# Mutations in a minibinder against an SprT-like domain-containing protein

Target, an SprT-like domain-containing protein: MRTEKTVDDLCRKWQTLLRLRDWDIHVELFSAREFSEEDRQGEVFYDISTGQAIIHLLDVDAKLDTPFPYDLEKVLVHELLHLHFAIFEPEKEDSLRHDLWERTVEKMAQVMLRLHRQDNTEDGGR

Starting minibinder: SLSERERAWVEAWSRMARNLWERYGKETGSGEIREVYERMARRLEEAARGDSITAAERREIAELLERLIRLIREALGEGAKDIRHHPYDLR

Folding the sequences together gives this model.
């Protein structure tokens, strides 16, 4: 079970790894009822000009009716990658490019997290 | 009074809303943007003086921020390209 302090620690870790230390990021857990959409697992609000961001992540204790497992750390990395690459994000009016962008960010988050977790495990084994 | 986590939430949201209003919203001259900001600011001020902030209240304030960002971007176009809201929803 994750706590709010644990989520803060995860955010600071990934801010460092992604070189986002200059961003002022507030991260917090939301219940499913606190999101404006029922199926939301996370979200980020940000402003590049001020370097401010607010990230909400679905509380792991929230029940989801989905065949796919919820991975809070992966969703966090996904949102942080939006900040990292914000200047390249296509406009929403180009819905195809925006959808492809979102898939690319998601794949990057999955790969980075998998490699990070593998490295930590192998460090203990090497 | 609010818990430490509730106060941190209110402070972060107040700072974000005020910065969006000061840097972008005022310049639009839009009464709708002013109304959304003022409603959001009022709800955050009321929450700051209370004993708790409920899930419904946090949802409402989050929806107001979503709306504020959308309206500012619609009004300013390129002038507000730096502000975004990016949801992660199940497909």
């Amino acid at each position: 079970m994750r706590t709010e302090k644990t989520v803060d620690d995860l955010c600071r870790k990934w801010q460092t790894l992604l070189r986002l230390r200059d961003w002022d990021i507030h991260v917090e857990l939301f219940s499913a009822r606190e999101f404006s959409e029922e199926d939301r697992q996370g979200e980020v609000f940000y402003d590049i000009s001020t370097g401010q961001a607010i990230i909400h992540l679905l509380d792991v204790d929230a029940k989801l009716d989905t065949p796919f497992p919820y991975d809070l750390e992966k969703v966090l990395v996904h949102e942080l990658l939006h900040l990292h690459f914000a200047i390249f994000e296509p406009e929403k009016e180009d819905s195809l490019r925006h959808d492809l962008w979102e898939r690319t960010v998601e794949k990057m988050a999955q790969v980075m997290l998998r490699l990070h977790r593998q490295d930590n495990t192998e460090d203990g084994g090497r | 009074s609010l818990s430490e986590r509730e106060r941190a939430w209110v402070e972060a949201w107040s700072r974000m809303a005020r910065n969006l209003w000061e840097r972008y919203g005022k310049e639009t001259g839009s009464g709708e943007i002013r109304e959304v900001y003022e409603r959001m600011a009022r709800r955050l001020e009321e929450a700051a003086r209370g004993d708790s902030i409920t899930a419904a209240e946090r949802r409402e304030i989050a929806e107001l921020l979503e709306r504020l960002i959308r309206l500012i971007r619609e009004a300013l176009g390129e002038g507000a390209k730096d502000i975004r809201h990016h949801p992660y929803d199940l497909r």

All structures and binding outcomes here were predicted by computer, and none was measured in an assay.

Variant 1. Y24R+H85F changed the binder's Tyr24, which hydrogen-bonded to target Asp47 and Ser49, and His85, which hydrogen-bonded to target Glu43 and touched Phe45. Placed in the starting design, the pair shifted predicted binding very unfavorably. No reliable pose emerged. Phenylalanine cannot replace histidine's side-chain hydrogen bond, but either mutation could have been responsible.

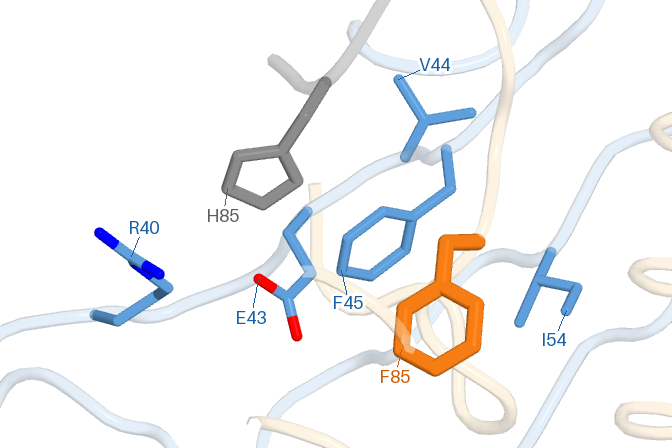
H85F overlaid on the earlier pose near target Glu43 and Phe45, with the old side chain gray, the new one orange and target residues blue. In every panel, a dashed line is a polar contact in that particular model; some don't hold up in repeat predictions, and the text doesn't count them.

Variant 2. R23P+I69S replaced the binder's helical Arg23 and Ile69, which lay against target Thr50 and Phe45, respectively. With these mutations, predicted binding ended up much worse. The model could not place the binder confidently. Proline may have disrupted the first helix, or serine may have left Phe45 poorly covered.

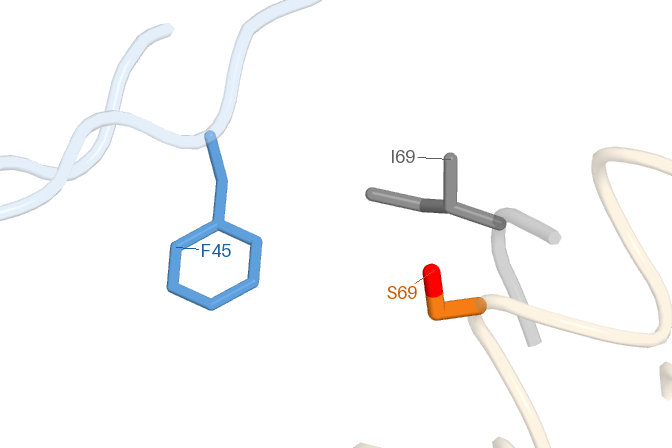
I69S overlaid on the earlier pose beside target Phe45.

Variant 3. Y88S+L90Q altered the binder's tail. Tyr88 had packed against target residues including Val75 and His78 and hydrogen-bonded to Lys74 and Glu106, while Leu90 touched target Asp39 and Gln41. When both mutations went in, predicted affinity fell steeply. The pose became uncertain, perhaps because the tail had lost bulky anchors.

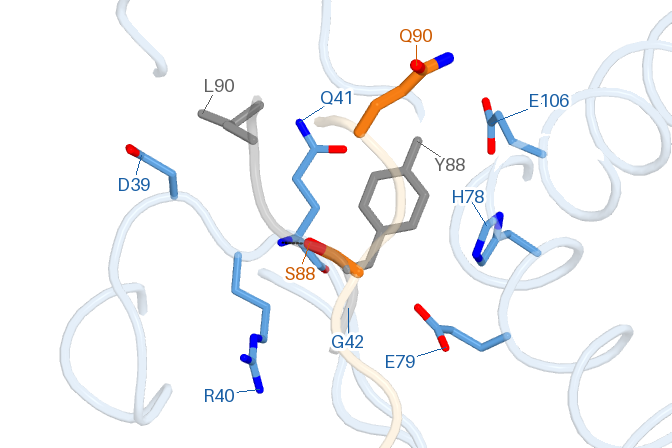
Y88S+L90Q with target Asp39, Gln41, His78 and Glu106.

Variant 4. H86L+L90H changed the binder's Leu90 together with its strand residue His86, which paired with the backbone of target Val44, touched His82 and hydrogen-bonded to Glu89. The prediction was a major setback. With no dependable pose, the effects of the two mutations could not be told apart.

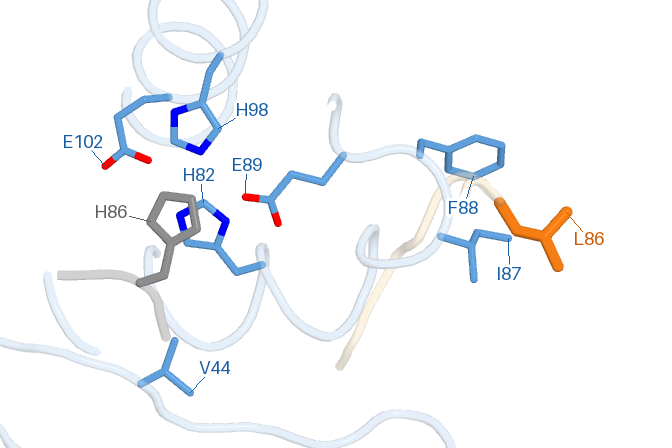
H86L overlaid on the earlier pose near target Val44, His82 and Glu89.

Variant 5. R84L replaced the binder's Arg84, which paired with the backbone of target Tyr46 and formed a salt bridge with Glu89. The modelled interaction gained greatly in strength, and this variant became the current lead. Leu84 kept the backbone pairing and packed against both residues, while the binder's distant Arg5 gained a salt bridge to target Glu28. Nonpolar packing apparently could stand in for the charge pair, though the local contacts hardly explained so large a gain.

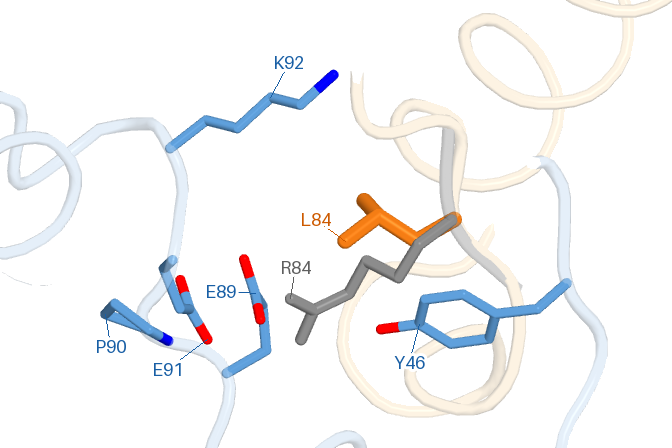
R84L beside target Tyr46 and Glu89.

Variant 6. W13F shrank Trp13 in the binder's first helix, where it rested on target Phe45, Ile54 and His56. In silico, affinity declined sharply relative to the current lead. The binder shifted pose, bringing Phe13 against target Met108 and Met112. The larger tryptophan ring probably helped hold the helix on the target's sheet.

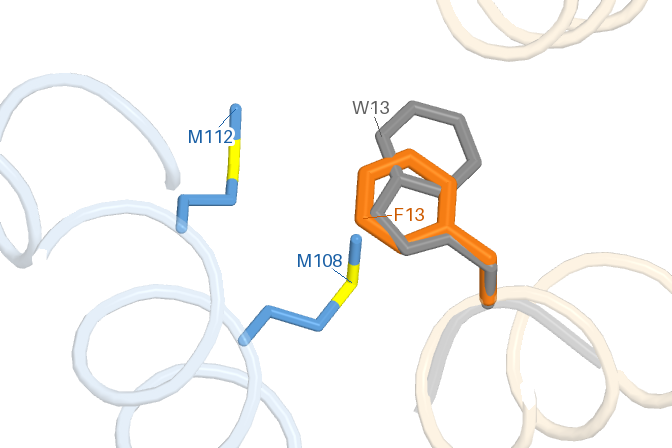
W13F near target Met108 and Met112, with the old binder overlaid on the new pose.

Variant 7. L90Q changed only the binder's Leu90, which in the current lead lay against target Glu102, Arg103 and Glu106. The mutation moved predicted binding strongly in the unfavorable direction. Gln90 sat elsewhere, hydrogen-bonding to target Asp39, Gln41 and Thr66. These bonds presumably did not make up for leucine's packing, since exposed polar groups can bond just as well to water.

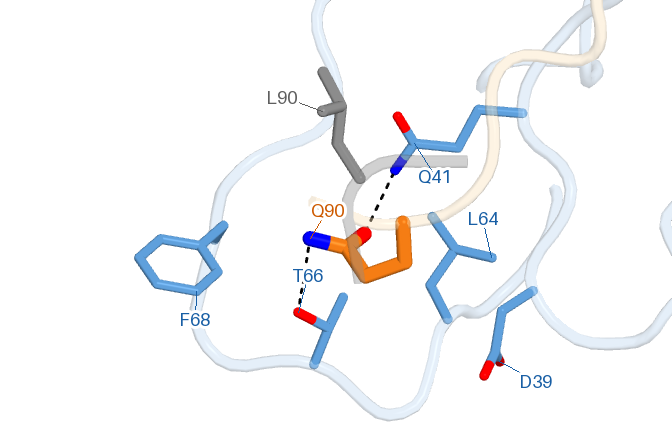
L90Q near target Asp39, Gln41 and Thr66, with the old binder overlaid on the new pose.

Variant 8. A12V+N19K altered the binder's first helix, where Ala12 contacted target His26 and Gln52, and Asn19 touched target Thr50. The binder ended up with far worse predicted binding. Val12 reached target Ile54 but lost the backbone hydrogen bond to Gln52, and Lys19 only grazed target Thr50 and Gln52. Either larger side chain may have disturbed the helix's fit.

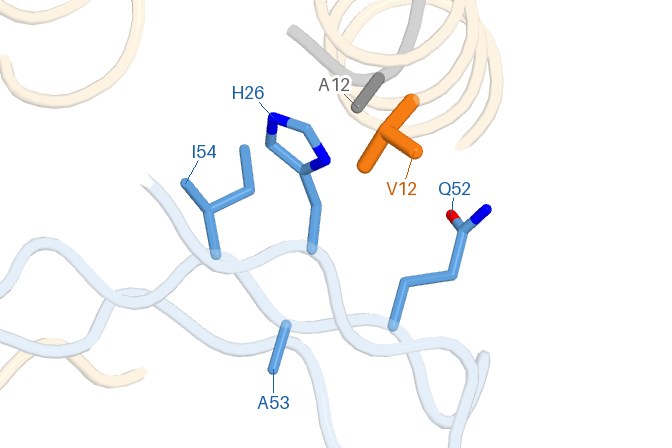
A12V among target His26, Gln52 and Ile54.

Variant 9. Y88S alone removed the ring of the binder's Tyr88 from among target Gln41, Gly42, Val75, His78 and Glu106. Computed affinity fell a long way. Ser88 kept the backbone bond to target Gly42 and gained a hydrogen bond to Glu79, but most packing vanished, along with the bonds to Lys74 and Glu106. This pocket seemed to need a large side chain with a polar tip.

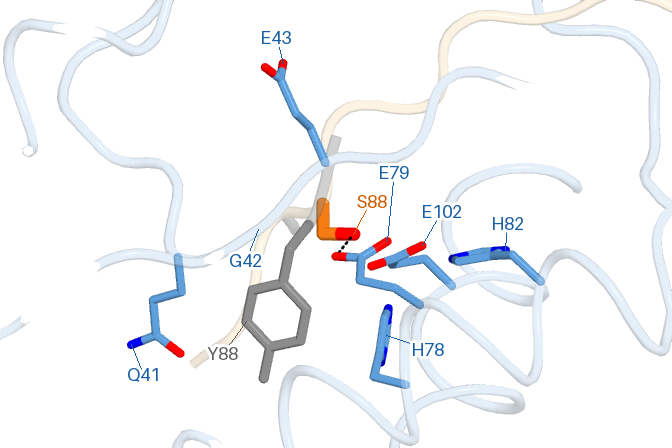
Y88S near target Gly42, His78 and Glu79.

Variant 10. R58T replaced Arg58 in the binder's third helix, which formed salt bridges with target Glu28 and Glu34, bonded to Leu29's backbone and packed on Phe30. The predicted result was a severe setback. No trustworthy pose remained, probably because short, neutral threonine could not span this acidic patch.

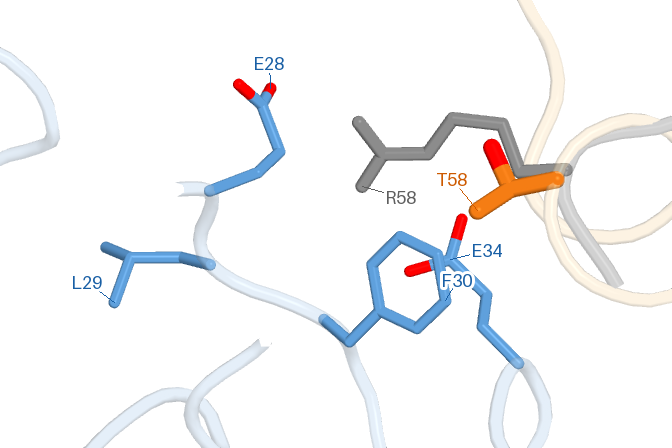
R58T overlaid on the earlier pose near target Glu28, Phe30 and Glu34.

Variant 11. A12V+P87L changed the binder's Ala12, beside target His26 and Gln52, and Pro87, which leaned on target Arg40. The modelled interaction lost much of the current lead's strength. The binder's placement was unresolved. Valine at 12 had now appeared in two weakened variants, making it suspect, but it was never tested alone.

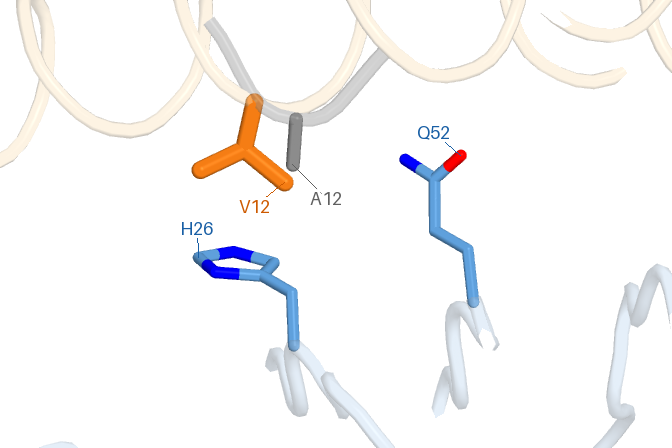
A12V overlaid on the earlier pose beside target His26 and Gln52.

Variant 12. E78P+L84R replaced the binder's loop residue Glu78, which had no consistent target contact, and Leu84, which packed on target Tyr46 and Glu89. In silico, affinity improved, and this variant became the current lead. The restored Arg84 formed salt bridges with target Glu89 and Glu93, while Pro78 just brushed target Glu91. Only E78P now separated the binder from the start, suggesting that proline helped, perhaps by stiffening the loop or removing a negative charge near an acidic surface.

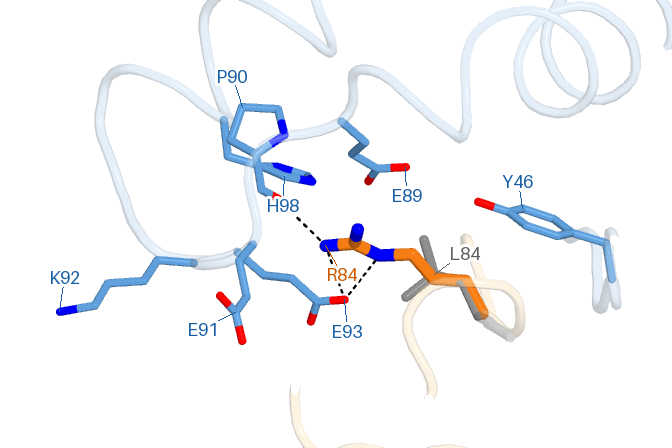
L84R near target Tyr46, Glu89 and Glu93.

Variant 13. W9L+H86I changed the binder's Trp9, which covered target His26, Glu28 and Phe30, and His86, which hydrogen-bonded to target His82 and Glu89. Placed in the current lead, the pair shifted predicted binding favorably and was carried forward. Leu9 gave up Phe30, which the binder's Trp13 now touched. Ile86 kept the backbone pairing with target Val44 and packed on Val44, Tyr46, His82 and Glu89. Isoleucine suits strands and may have fitted this site better, though neither mutation was isolated.

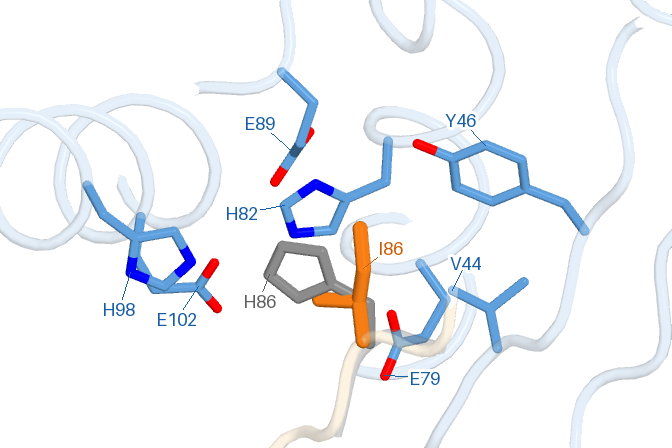
H86I among target Val44, Tyr46, His82 and Glu89.

Variant 14. M16N+A55Y replaced the binder's Met16, which spread across target Phe45, Tyr46 and Gln52 through Ile54, and Ala55, which touched target Glu34. Predicted binding ended up about as good as before, and the current lead stayed. Asn16 retained only target Ile54, while Tyr55 contacted target Arg33 as well as Glu34. A loss and a gain may have cancelled, or neither mattered much.

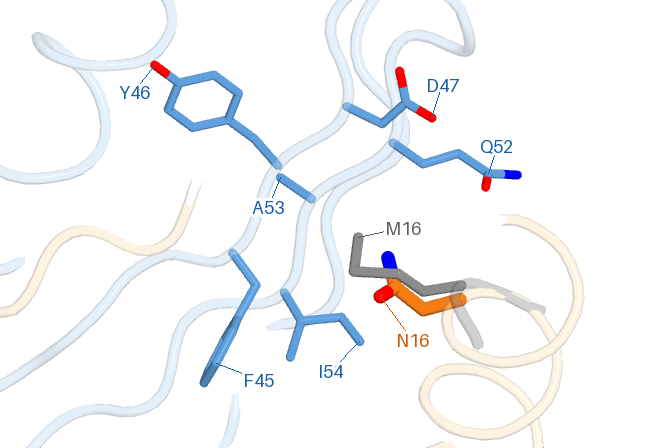
M16N near target Phe45, Gln52 and Ile54.

Variant 15. R5K exchanged the binder's Arg5, which formed salt bridges with target Asp8 and Glu28 and bonded to Val27's backbone. With lysine in place, predicted affinity held, and the mutation was not kept. Lys5 reproduced all these contacts, suggesting that either long, positive side chain served.

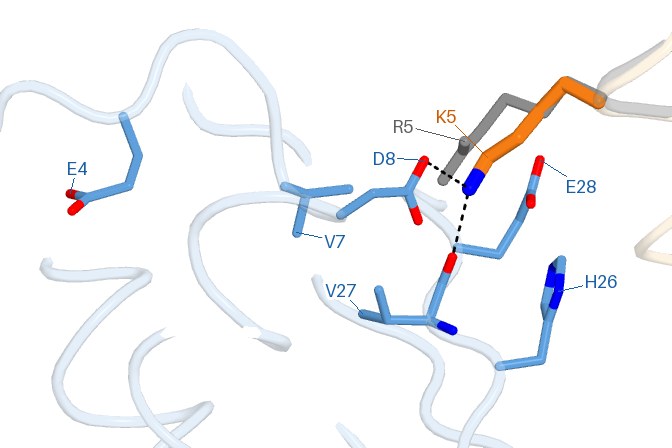
R5K near target Asp8, Val27 and Glu28.

Variant 16. R5E+I86N reversed the charge of the binder's Arg5, beside target Asp8 and Glu28, and made its Ile86 polar where it packed on target Val44 and Tyr46. The computed outcome was a large setback. No convincing pose was found. Charge repulsion at 5, lost packing at 86, or both could have accounted for it.

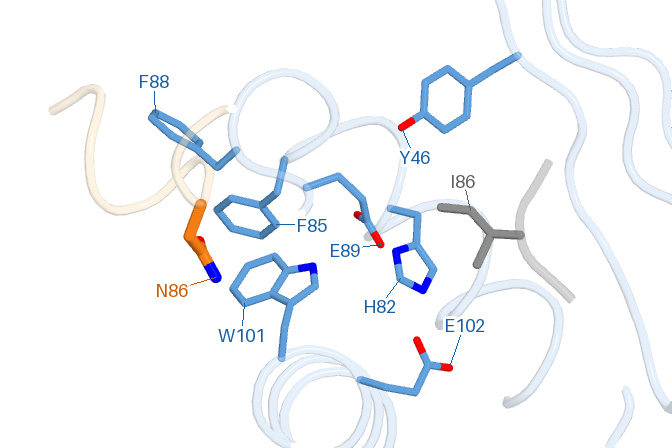
I86N overlaid on the earlier pose near target Tyr46, His82 and Glu89.

Variant 17. A62G removed the methyl group of the binder's Ala62, which touched target Phe30. The modelled interaction kept roughly the strength of the current lead, which remained in place. Gly62 made only faint contact with target Phe45 and His56, so the methyl group probably contributed little.

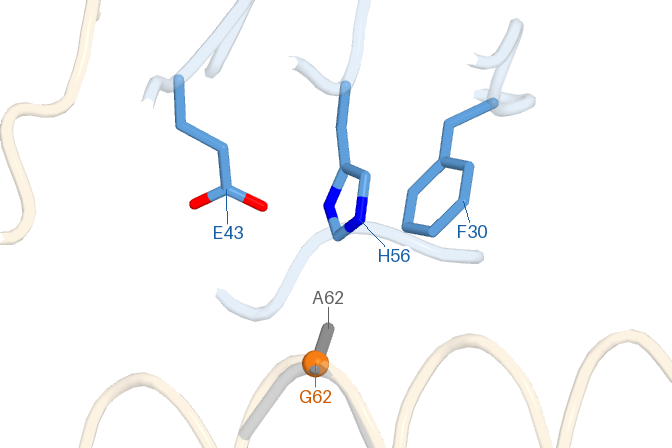
A62G near target Phe30 and His56.

Variant 18. R23L+E63M replaced the binder's Arg23, which hydrogen-bonded to target Ser49 and touched Thr50, and Glu63, which lay against target Ser36. In silico, affinity was on par with the current lead, and the pair was not adopted. Leu23 scarcely reached the target, and Met63 still touched Ser36. Neither original charge appeared essential.

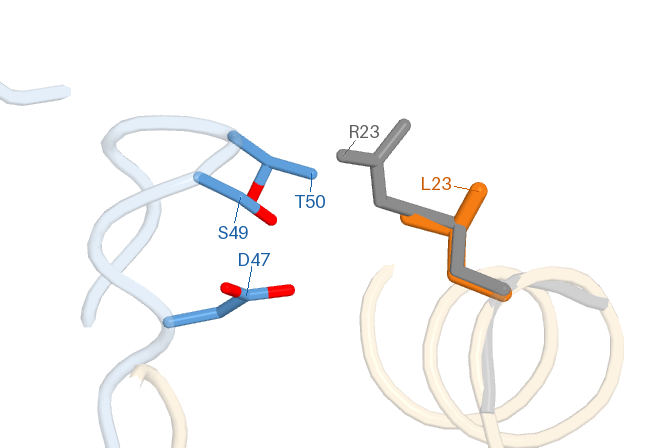
R23L near target Asp47, Ser49 and Thr50.

Variant 19. I83S replaced Ile83 at the start of the binder's strand, where it packed on target Asp47. In the current lead, this mutation shifted predicted binding very unfavorably. The model settled on no reliable pose. That modest contact seemed insufficient to explain the loss, so isoleucine may also have supported the strand within the binder.

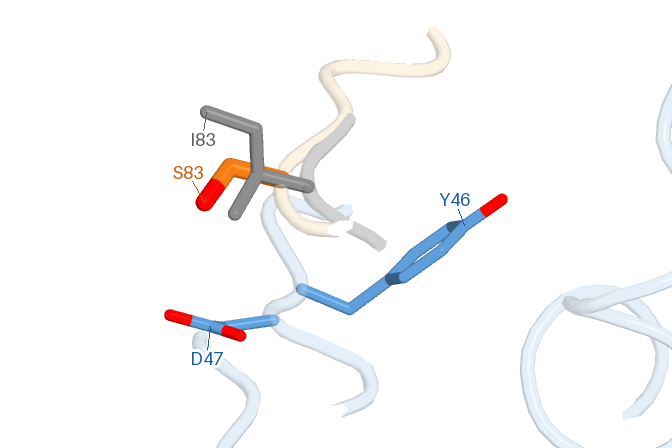
I83S beside target Tyr46 and Asp47.

The best design was variant 13, which carried W9L+E78P+H86I and was predicted to bind far better than the start.

Final sequence: SLSERERALVEAWSRMARNLWERYGKETGSGEIREVYERMARRLEEAARGDSITAAERREIAELLERLIRLIREALGPGAKDIRHIPYDLR

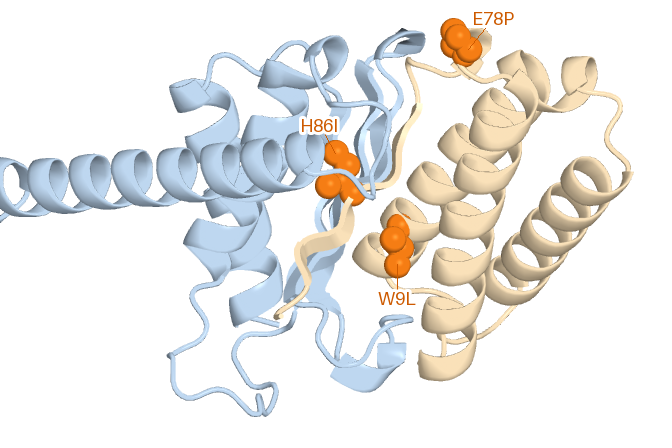
The final complex, with the target pale blue, the binder pale orange and side chains that differ from the start as orange spheres.

For this target, the predictions favored a binder strand paired with the target's backbone from Gln41 to Ile48, alongside helices covering its sheet. On the strand and tail, they favored isoleucine at 83, tyrosine at 88 reaching target Lys74 and Glu106, and leucine at 90. Position 84 accepted arginine or leucine, and proline at 78 suited the preceding loop. Isoleucine at 86 and leucine at 9 were favored as a pair.

On the binder's helices, the predictions favored tryptophan at 13 against target Ile54 and His56, and arginine at 58 between target Glu28 and Glu34. Arginine or lysine at 5 suited target Asp8 and Glu28. Binder positions 23, 62 and 63 tolerated some change, as did 16 and 55 together. The clearest things to avoid were smaller side chains at 13, 58, 83 and 88, and glutamine at 90. Valine at 12, proline at 23 and a negative charge at 5 also looked risky, although each was tried only alongside another mutation.